Interviewer: What is the target?

Designer: It is Immunity protein 35 from Agrococcus, or possibly one domain of it. The site is largely a helical surface, bordered by a short strand and loops. The binder is a nanobody of 113 residues.

Interviewer: Here are the sequences, numbered sequentially along each chain rather than by an antibody scheme.

The target: MDAEREASPGISRERALEIVRLMLDALEAQSGARYAIFDGERGIDGILDHGDVWIVVWNAADFVATGDARRMLIGAGPYLVAKDDGAVAMLPSAFPVDEGVSRWRASRGR

The starting nanobody: DVQLVESGGGLVQPGGSLRLSCAASESIFRGNTMAWYRQGPGEQRELVAVIFSDGGAAYADSVKGRFTISRDNAKNMVYLLMSNLRPEDTAVYYCNRGRGSPWGQGTQVTVSS

Predicted complex (target, then binder):
Amino acid sequence: MDAEREASPGISRERALEIVRLMLDALEAQSGARYAIFDGERGIDGILDHGDVWIVVWNAADFVATGDARRMLIGAGPYLVAKDDGAVAMLPSAFPVDEGVSRWRASRGR
Amino acid sequence: DVQLVESGGGLVQPGGSLRLSCAASESIFRGNTMAWYRQGPGEQRELVAVIFSDGGAAYADSVKGRFTISRDNAKNMVYLLMSNLRPEDTAVYYCNRGRGSPWGQGTQVTVSS
């Protein structure tokens, strides 16, 4: 069994979470607020395998921890992390994830 | 107490190259993922590149193919080699490990037409 050099192993699930945590750290430094990636505890997984990309779902830390809708951050679109090269983008919160991903792919192809 | 220092910025023409350096304390650097960020005037600070402790790297879409992040673990140094610079790359560049670590003062990169 070889470590198939597939090797240019792309961005793993764990690495995608780490990249997005670094993005959120920068946002926190600017805003003074606290943000968190969902942890699955309230039925919301924080990361989805969307084929060639990871989708990372986050919000205000208080909302993630409590589920209290009054604490929810409006406009917190999910992050996309490309598995092949780690390219990162925040998707618009106004679209379903599938549509956001499709629009992101189209913008790169053009 | 100085935790990390960015350097290597400057004024450069479009199409030019620069190499940024980040000297970090061992406590910030050792075994940690390190990253470069940038912040243009009036803009949010954005992630530019990430280097994992094993040397694997990831890049923001806007700089992929033009920037290269690297690290020297013996010297606690992180580097960002920037090539084919464009005016939109103008920003203060910061190095950090995230997770609430102190920010340095950054290093200014200006790409003038």
């Amino acid at each position: 069994m070889d470590a198939e050099r597939e090797a240019s192993p792309g961005i793993s699930r764990e690495r995608a979470l780490e990249i997005v945590r670094l993005m959120l750290d920068a946002l926190e430094a600017q805003s003074g607020a606290r943000y968190a990636i969902f942890d699955g505890e309230r039925g919301i997984d924080g990361i989805l395998d969307h084929g060639d990309v990871w989708i990372v779902v986050w919000n205000a830390a208080d909302f993630v921890a409590t589920g209290d809708a009054r604490r929810m951050l409006i406009g917190a679109g999910p992050y996309l992390v490309a598995k092949d090269d780690g390219a990162v983008a925040m998707l618009p919160s106004a679209f379903p994830v599938d549509e956001g991903v499709s629009r992101w792919r189209a913008s790169r192809g053009r | 107490d100085v935790q990390l220092v960015e350097s290597g910025g400057g004024l450069v023409q479009p199409g030019g190259s620069l190499r940024l350096s980040c000297a970090a304390s061992e406590s910030i650097f050792r075994g940690n993922t390190m990253a470069w960020y940038r912040q243009g005037p009036g803009e949010q600070r954005e992630l530019v590149a990430v280097i994992f402790s094993d040397g694997g790297a990831a890049y923001a879409d806007s700089v992929k193919g033009r920037f290269t992040i690297s690290r020297d673990n013996a010297k606690n140094m992180v580097y960002l080699l920037m090539s084919n610079l464009r005016p939109e790359d103008t920003a203060v560049y910061y190095c950090n490990r995230g997770r609430g670590s102190p920010w340095g003062q950054g290093t200014q990169v200006t790409v003038s037409s």

How do they meet?

Designer: All structures and binding outcomes here are computational estimates, and none has been measured. The target's helical surface runs from Arg15 to Gln30, with Pro9 to Ile11 and Asp85 to Val88 nearby. The binder's Phe52 lies against target Arg15, Glu18 and Ile19, its Asp54 forms a salt bridge with Arg15, and its Thr33 hydrogen bonds to Glu18. Binder Val50, Leu47 and Tyr37 cover target Leu22, Met23 and Ala26.

Interviewer: Each step mutates the parent, meaning the best design so far. What does serine 53 to glycine do?

Designer: Predicted binding is unchanged, so the parent stays. Neither residue makes a lasting contact from this CDR2 position, which suggests the serine hydroxyl contributes little. Elsewhere, binder Gln44 replaces Arg45 against target Gln30.

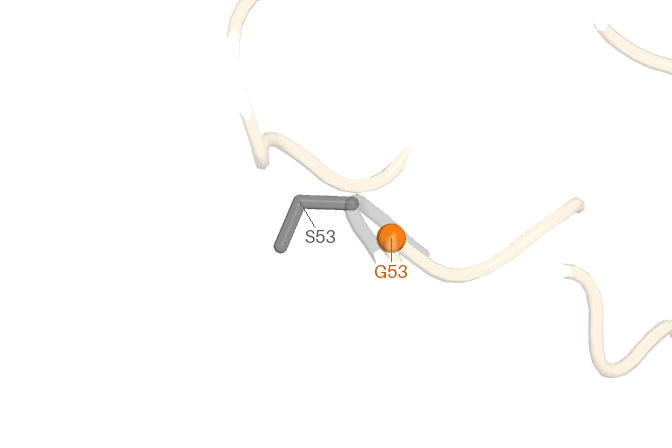
Serine 53 to glycine, with no target residue close enough to draw; in the close-ups the old side chain is gray, the new one orange and target residues blue. Throughout, dashed lines are the polar contacts of just the one model drawn; the description keeps to bonds found in a majority of the models.

Interviewer: And glycine 98 to leucine, in CDR3?

Designer: It ranks worse and is dropped. Glycine only grazes target Leu22 and Asp25, whereas leucine presses against Glu18, Arg21 and Leu22. Binder Tyr37 also loses its hydrogen bond to the Leu22 backbone. A bulky hydrophobic group may fit poorly beside two charged residues, despite the added contact.

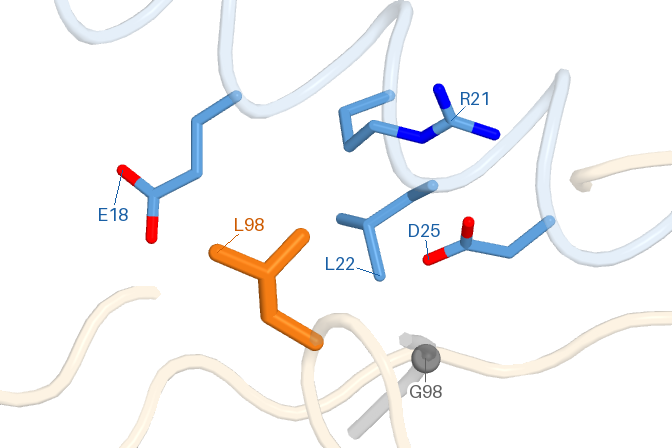
Glycine 98 to leucine, with target Glu18, Arg21, Leu22 and Asp25.

Interviewer: What about valine 50 to phenylalanine?

Designer: That is predicted to be severely damaging, and valine stays. Valine rests against target Leu22 from CDR2, while the mutant cannot be placed on the target with confidence. I infer that the space suits a compact hydrophobic side chain and has no room for a ring.

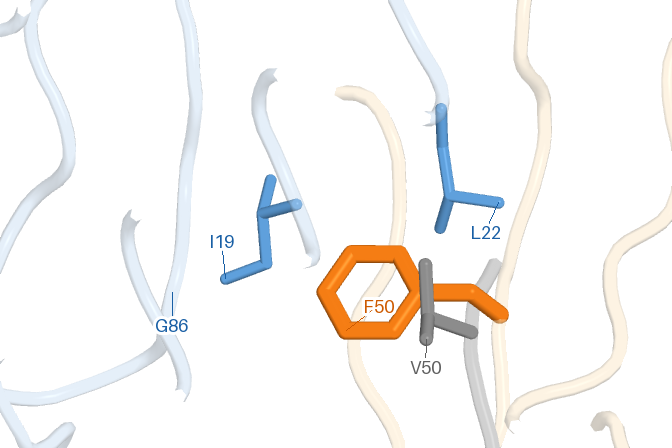
Valine 50 to phenylalanine, with target Ile19, Leu22 and Gly86.

Interviewer: How does phenylalanine 52 to tyrosine fare?

Designer: It ranks far worse, so it is rejected. Phenylalanine lies across target Arg15, Glu18 and Ile19, but tyrosine yields no reliable model of the complex. Its extra hydroxyl might be buried without a partner, though there are no new contacts to check that against.

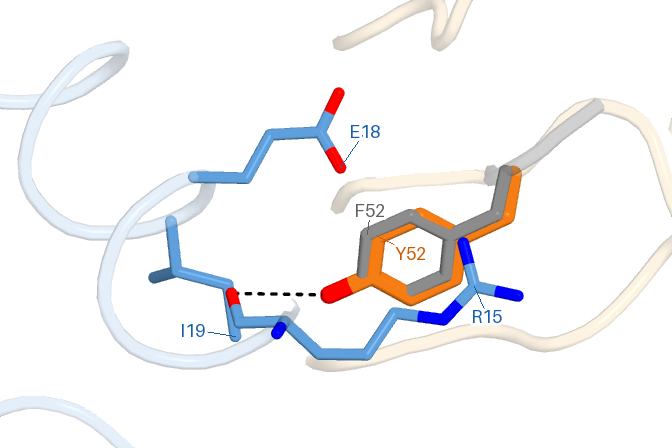
Phenylalanine 52 to tyrosine, with target Arg15, Glu18 and Ile19.

Interviewer: And alanine 57 to methionine?

Designer: It is predicted to be tolerated, but is not adopted. This CDR2 alanine just brushes target Ile11, and methionine finds no consistent partner. Its extra length apparently goes unused.

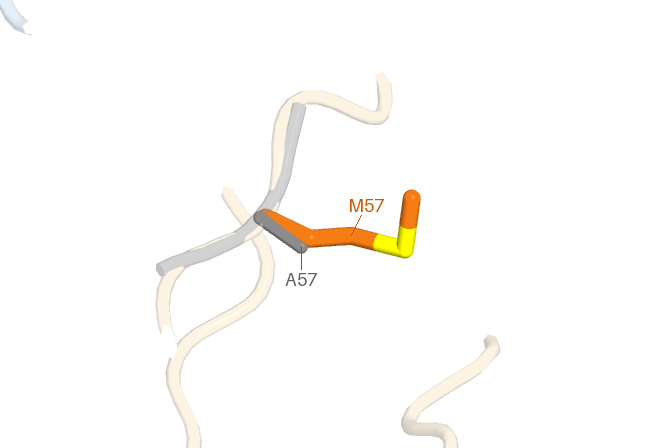
Alanine 57 to methionine, with no target residue close enough to draw.

Interviewer: What happens with phenylalanine 52 to tryptophan?

Designer: Predicted binding is improved, and this becomes the parent. Tryptophan keeps phenylalanine's contacts with target Arg15 and Ile19 and adds a hydrogen bond to Glu18. Its indole offers both a broad face and an NH donor for the carboxylate. Tyrosine can also donate a hydrogen bond, so the donor's placement probably matters.

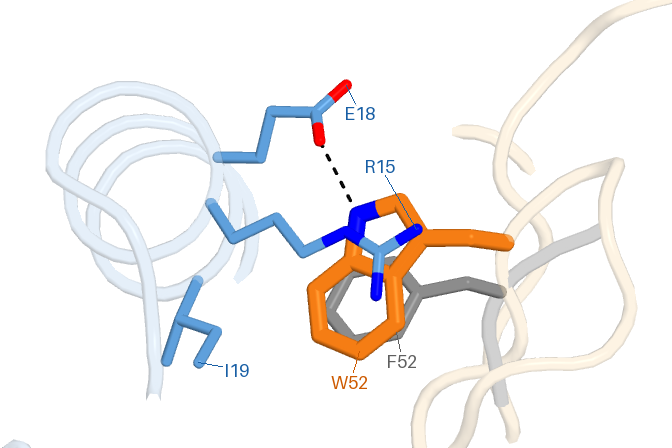
Phenylalanine 52 to tryptophan, with target Arg15, Glu18 and Ile19.

Interviewer: What about glycine 56 to glutamine together with glycine 100 to lysine?

Designer: The pair is superior by the score, and both are carried forward. In CDR2, Gly56 only skims target Arg15. Glutamine hydrogen bonds to Arg15 and to the backbone of Pro9 and Gly10, and touches Ile11. Its amide can both donate and accept, which suits that polar edge. Position 100, in CDR3, has no lasting contact before or after. Elsewhere, binder Tyr37 loses its bond to Leu22, and binder Lys64 a salt bridge to Asp85. The contacts point toward glutamine, but this step cannot separate the two mutations.

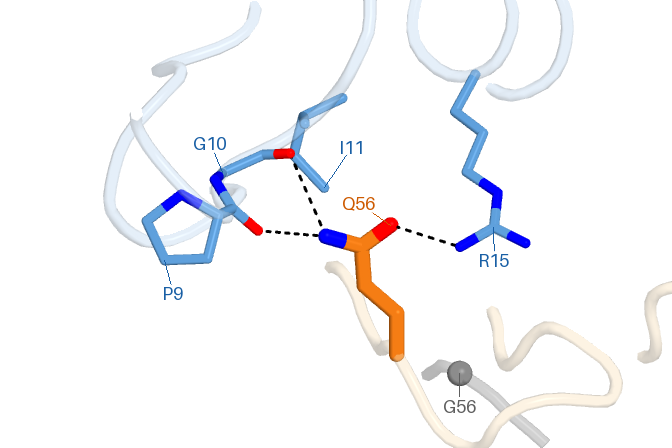
Glycine 56 to glutamine, with target Pro9, Gly10, Ile11 and Arg15.

Interviewer: And tyrosine 59 to phenylalanine?

Designer: It ranks level with the parent, which is retained. Both versions of this CDR2 residue hydrogen bond through their backbone to the backbone of target Gly86 and Val88. Removing the side-chain hydroxyl leaves that pairing intact.

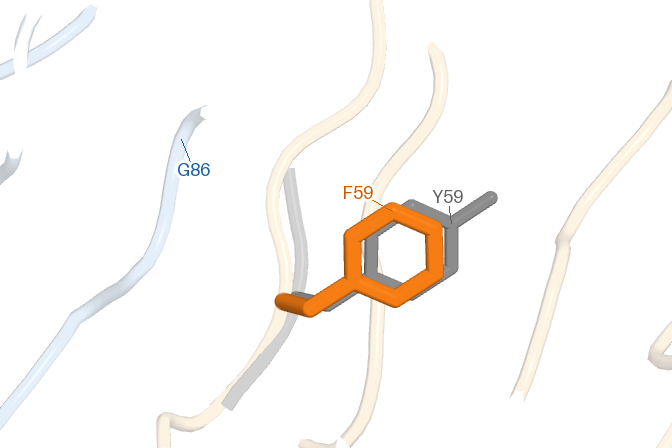
Tyrosine 59 to phenylalanine, with target Gly86.

Interviewer: What does arginine 97 to isoleucine do?

Designer: Predicted binding is unchanged, and arginine stays. Either side chain makes only glancing contact with target Leu22 from CDR3, so the charge seems to matter little. Binder Tyr37 regains its bond to the Leu22 backbone without a clear benefit.

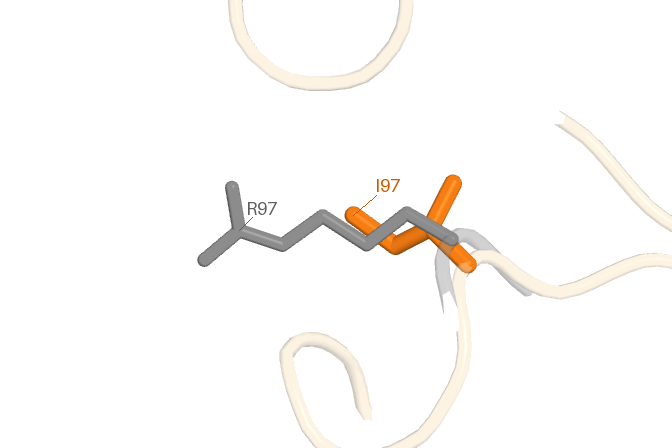
Arginine 97 to isoleucine, with no target residue close enough to draw.

Interviewer: How about alanine 58 to leucine, in CDR2?

Designer: The mutation is predicted to be tolerated and is not kept. Alanine touches target Ile19 and Gly86, and leucine also reaches Ile11. Binder Ala35 and Tyr37 gain contact with Leu22, but Thr33 and Trp52 fit less closely against Glu18, and Gln56 loses its bond to Pro9. The gains and losses may cancel.

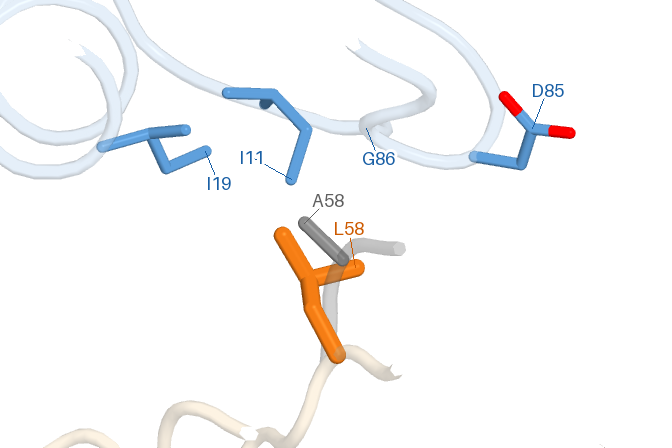
Alanine 58 to leucine, with target Ile11, Ile19, Asp85 and Gly86.

Interviewer: And alanine 58 to tryptophan?

Designer: This ranks better and becomes the parent. Beyond alanine's contacts with target Ile19 and Gly86, tryptophan reaches Met23 and Val88 and hydrogen bonds to the Gly86 backbone. It appears to fill a hydrophobic patch between helix and strand while satisfying its NH, a bond leucine's side chain cannot make. Binder Tyr37 also recovers its bond to Leu22, and Arg45 meets Ala29, although Gln56 lets go of Gly10 and Ile11.

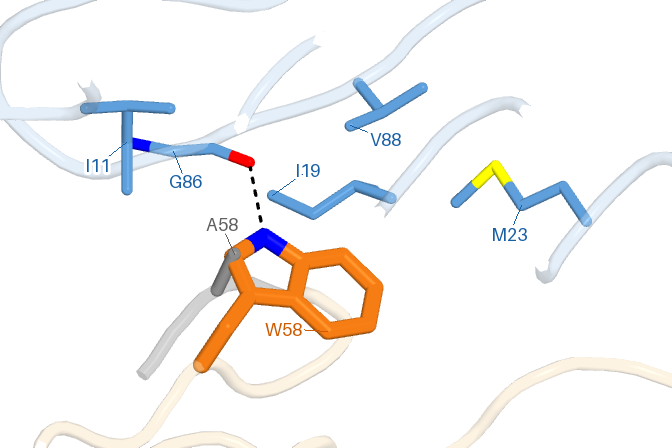
Alanine 58 to tryptophan, with target Ile11, Ile19, Met23, Gly86 and Val88.

Interviewer: What about tryptophan 52 to asparagine?

Designer: Predicted binding is sharply reduced, so tryptophan stays. Asparagine keeps none of the contacts with target Arg15, Glu18 and Ile19. The nanobody shifts, and its Asp54 and Gln56 both lose their bonds to Arg15. The large ring probably helps hold those neighbors in place, which a small amide cannot do.

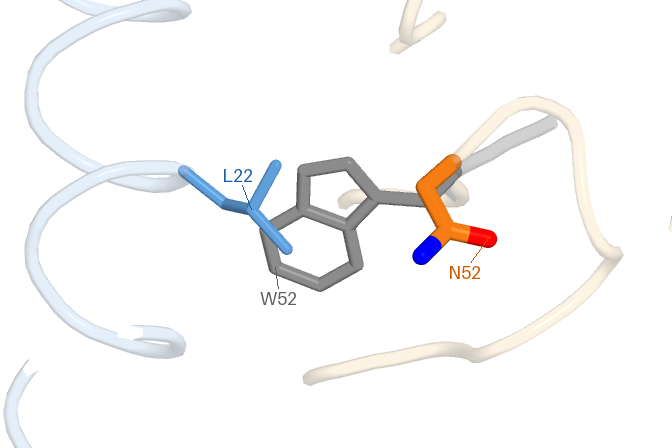
Tryptophan 52 to asparagine, with the old binder laid onto the new pose and target Leu22 drawn.

Interviewer: And lysine 100 to glutamine?

Designer: It is neither superior nor inferior by the score, and lysine remains. Lysine has no regular partner, and glutamine merely brushes target Asp25. The positive charge therefore looks dispensable, which fits the idea that Gln56 supplies the earlier paired gain.

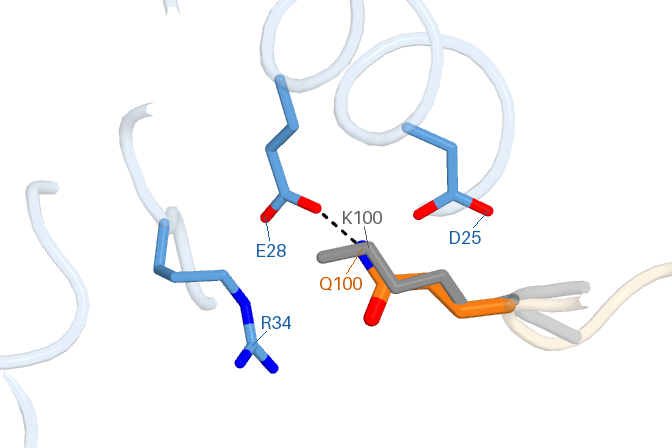
Lysine 100 to glutamine, with target Asp25, Glu28 and Arg34.

Interviewer: What comes of tryptophan 58 to tyrosine with arginine 97 to methionine?

Designer: The combination ranks worse, and neither is kept. Tyrosine still meets target Ile19, Gly86 and Val88, but lacks tryptophan's Met23 contact and its bond to the Gly86 backbone. Methionine, like arginine, hardly reaches Leu22. Binder Lys64 regains its salt bridge to Asp85, evidently without making up the difference. Position 58 is the likelier cause, though neither mutation is tested alone.

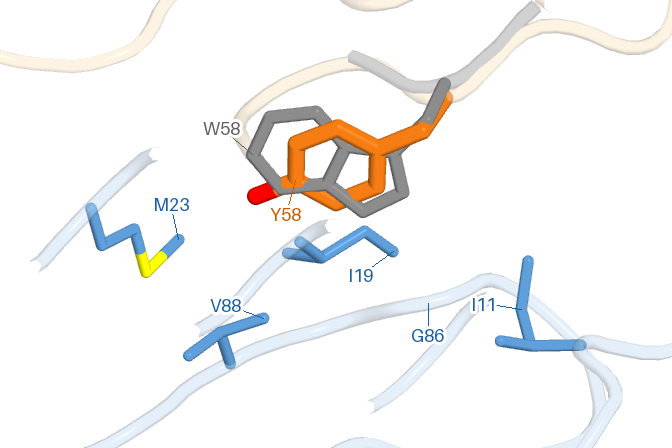
Tryptophan 58 to tyrosine, with target Ile11, Ile19, Met23, Gly86 and Val88.

Interviewer: How does threonine 33 to tyrosine fare, in CDR1?

Designer: It is predicted to be tolerated, leaving the parent as it is. Threonine hydrogen bonds to target Glu18, while tyrosine lies against Glu18 and Leu22. Trading a polar bond for broader surface contact seems to come out even.

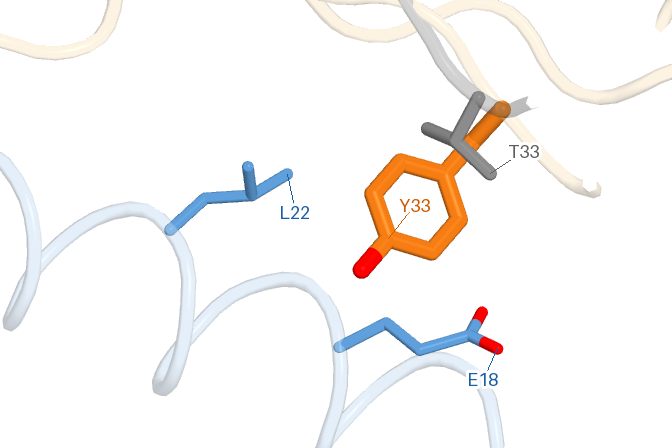
Threonine 33 to tyrosine, with target Glu18 and Leu22.

Interviewer: And aspartate 54 to phenylalanine with arginine 99 to glutamine?

Designer: That pair is far inferior by the score and is discarded. In the parent, Asp54 in CDR2 forms a salt bridge with target Arg15, while Arg99 in CDR3 only grazes Asp25. The mutant has no dependable bound arrangement. Losing the salt bridge is a plausible cause, but a contribution from position 99 cannot be excluded.

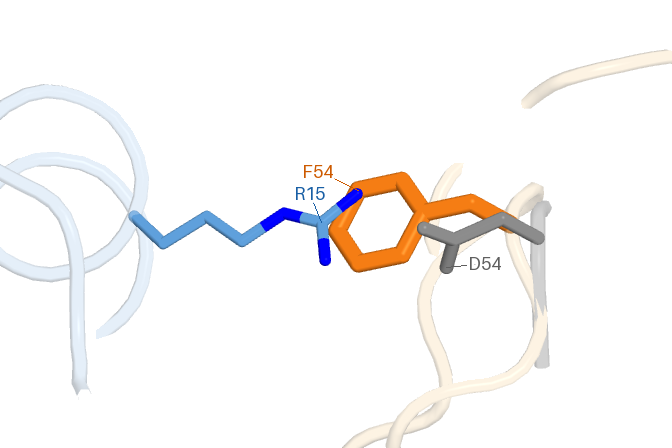
Aspartate 54 to phenylalanine, with the variant laid onto the earlier design's pose and target Arg15 drawn.

Interviewer: What does arginine 97 to isoleucine do in this parent, with Trp58 present?

Designer: Once more, predicted binding is unchanged and arginine is retained. Both residues remain at the fringe of target Leu22, apparently too far off for a hydrophobic replacement to help.

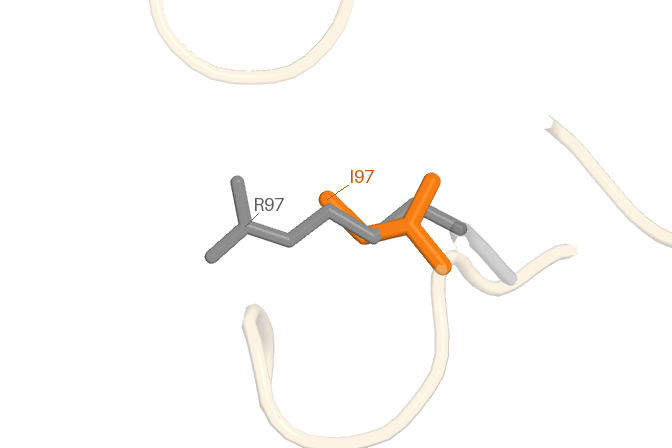
Arginine 97 to isoleucine, with no target residue close enough to draw.

Interviewer: And glycine 98 to asparagine?

Designer: It ranks about the same, so glycine stays. Where glycine skims target Leu22 and Asp25, asparagine hydrogen bonds to Glu18, and binder Lys100 settles against Asp25. A polar group may suit these charged surroundings better than leucine does, although the parents differ. The contacts do not explain why the new bond brings no gain.

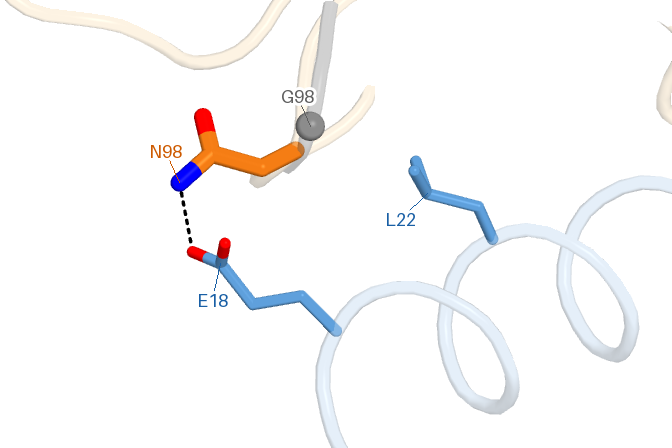
Glycine 98 to asparagine, with target Glu18 and Leu22.

Interviewer: Which design comes out best overall?

Designer: The one carrying phenylalanine 52 to tryptophan, glycine 56 to glutamine, alanine 58 to tryptophan and glycine 100 to lysine. It ranks far better than the start, and its interface is predicted with confidence.

Its sequence: DVQLVESGGGLVQPGGSLRLSCAASESIFRGNTMAWYRQGPGEQRELVAVIWSDGQAWYADSVKGRFTISRDNAKNMVYLLMSNLRPEDTAVYYCNRGRKSPWGQGTQVTVSS

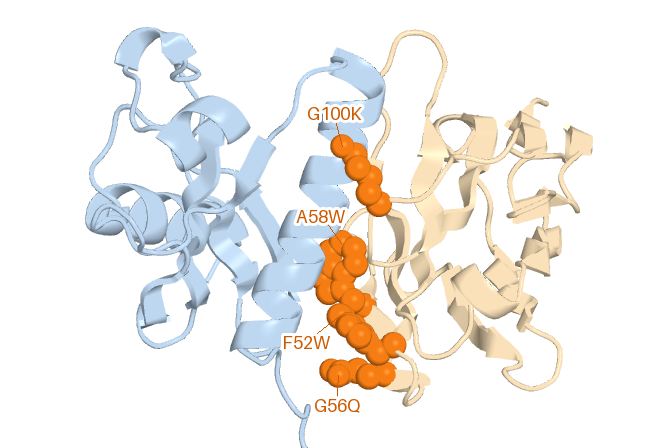
The whole final complex, with the target pale blue, the binder pale orange and the side chains that differ from the start as orange spheres.

Interviewer: So what does this target want from a binder?

Designer: The predictions favor two tryptophans in CDR2, each combining a broad contact surface with a hydrogen bond. Trp52 covers target Arg15 and Ile19 and bonds to Glu18. Trp58 spans Ile19, Met23 and Val88 and bonds to the Gly86 backbone. They also favor polar partners for target Arg15, with Asp54 supplying the charge and Gln56 an amide, though the evidence for each comes from paired mutations.

Around target Leu22, the modelled interface uses a compact Val50 alongside Ala35, Tyr37 and Leu47. Further along the helix, binder Arg45 and Trp103 meet Ala29, and Gln39 bonds to Gln30. Binder positions 33, 53, 57, 59, 97 and 100 accept the single mutations tried without a clear gain.

The predictions argue against phenylalanine at 50, tyrosine or asparagine at 52 and leucine at 98. With less certainty, they also discourage swapping Trp58 for tyrosine or giving up the Asp54 salt bridge.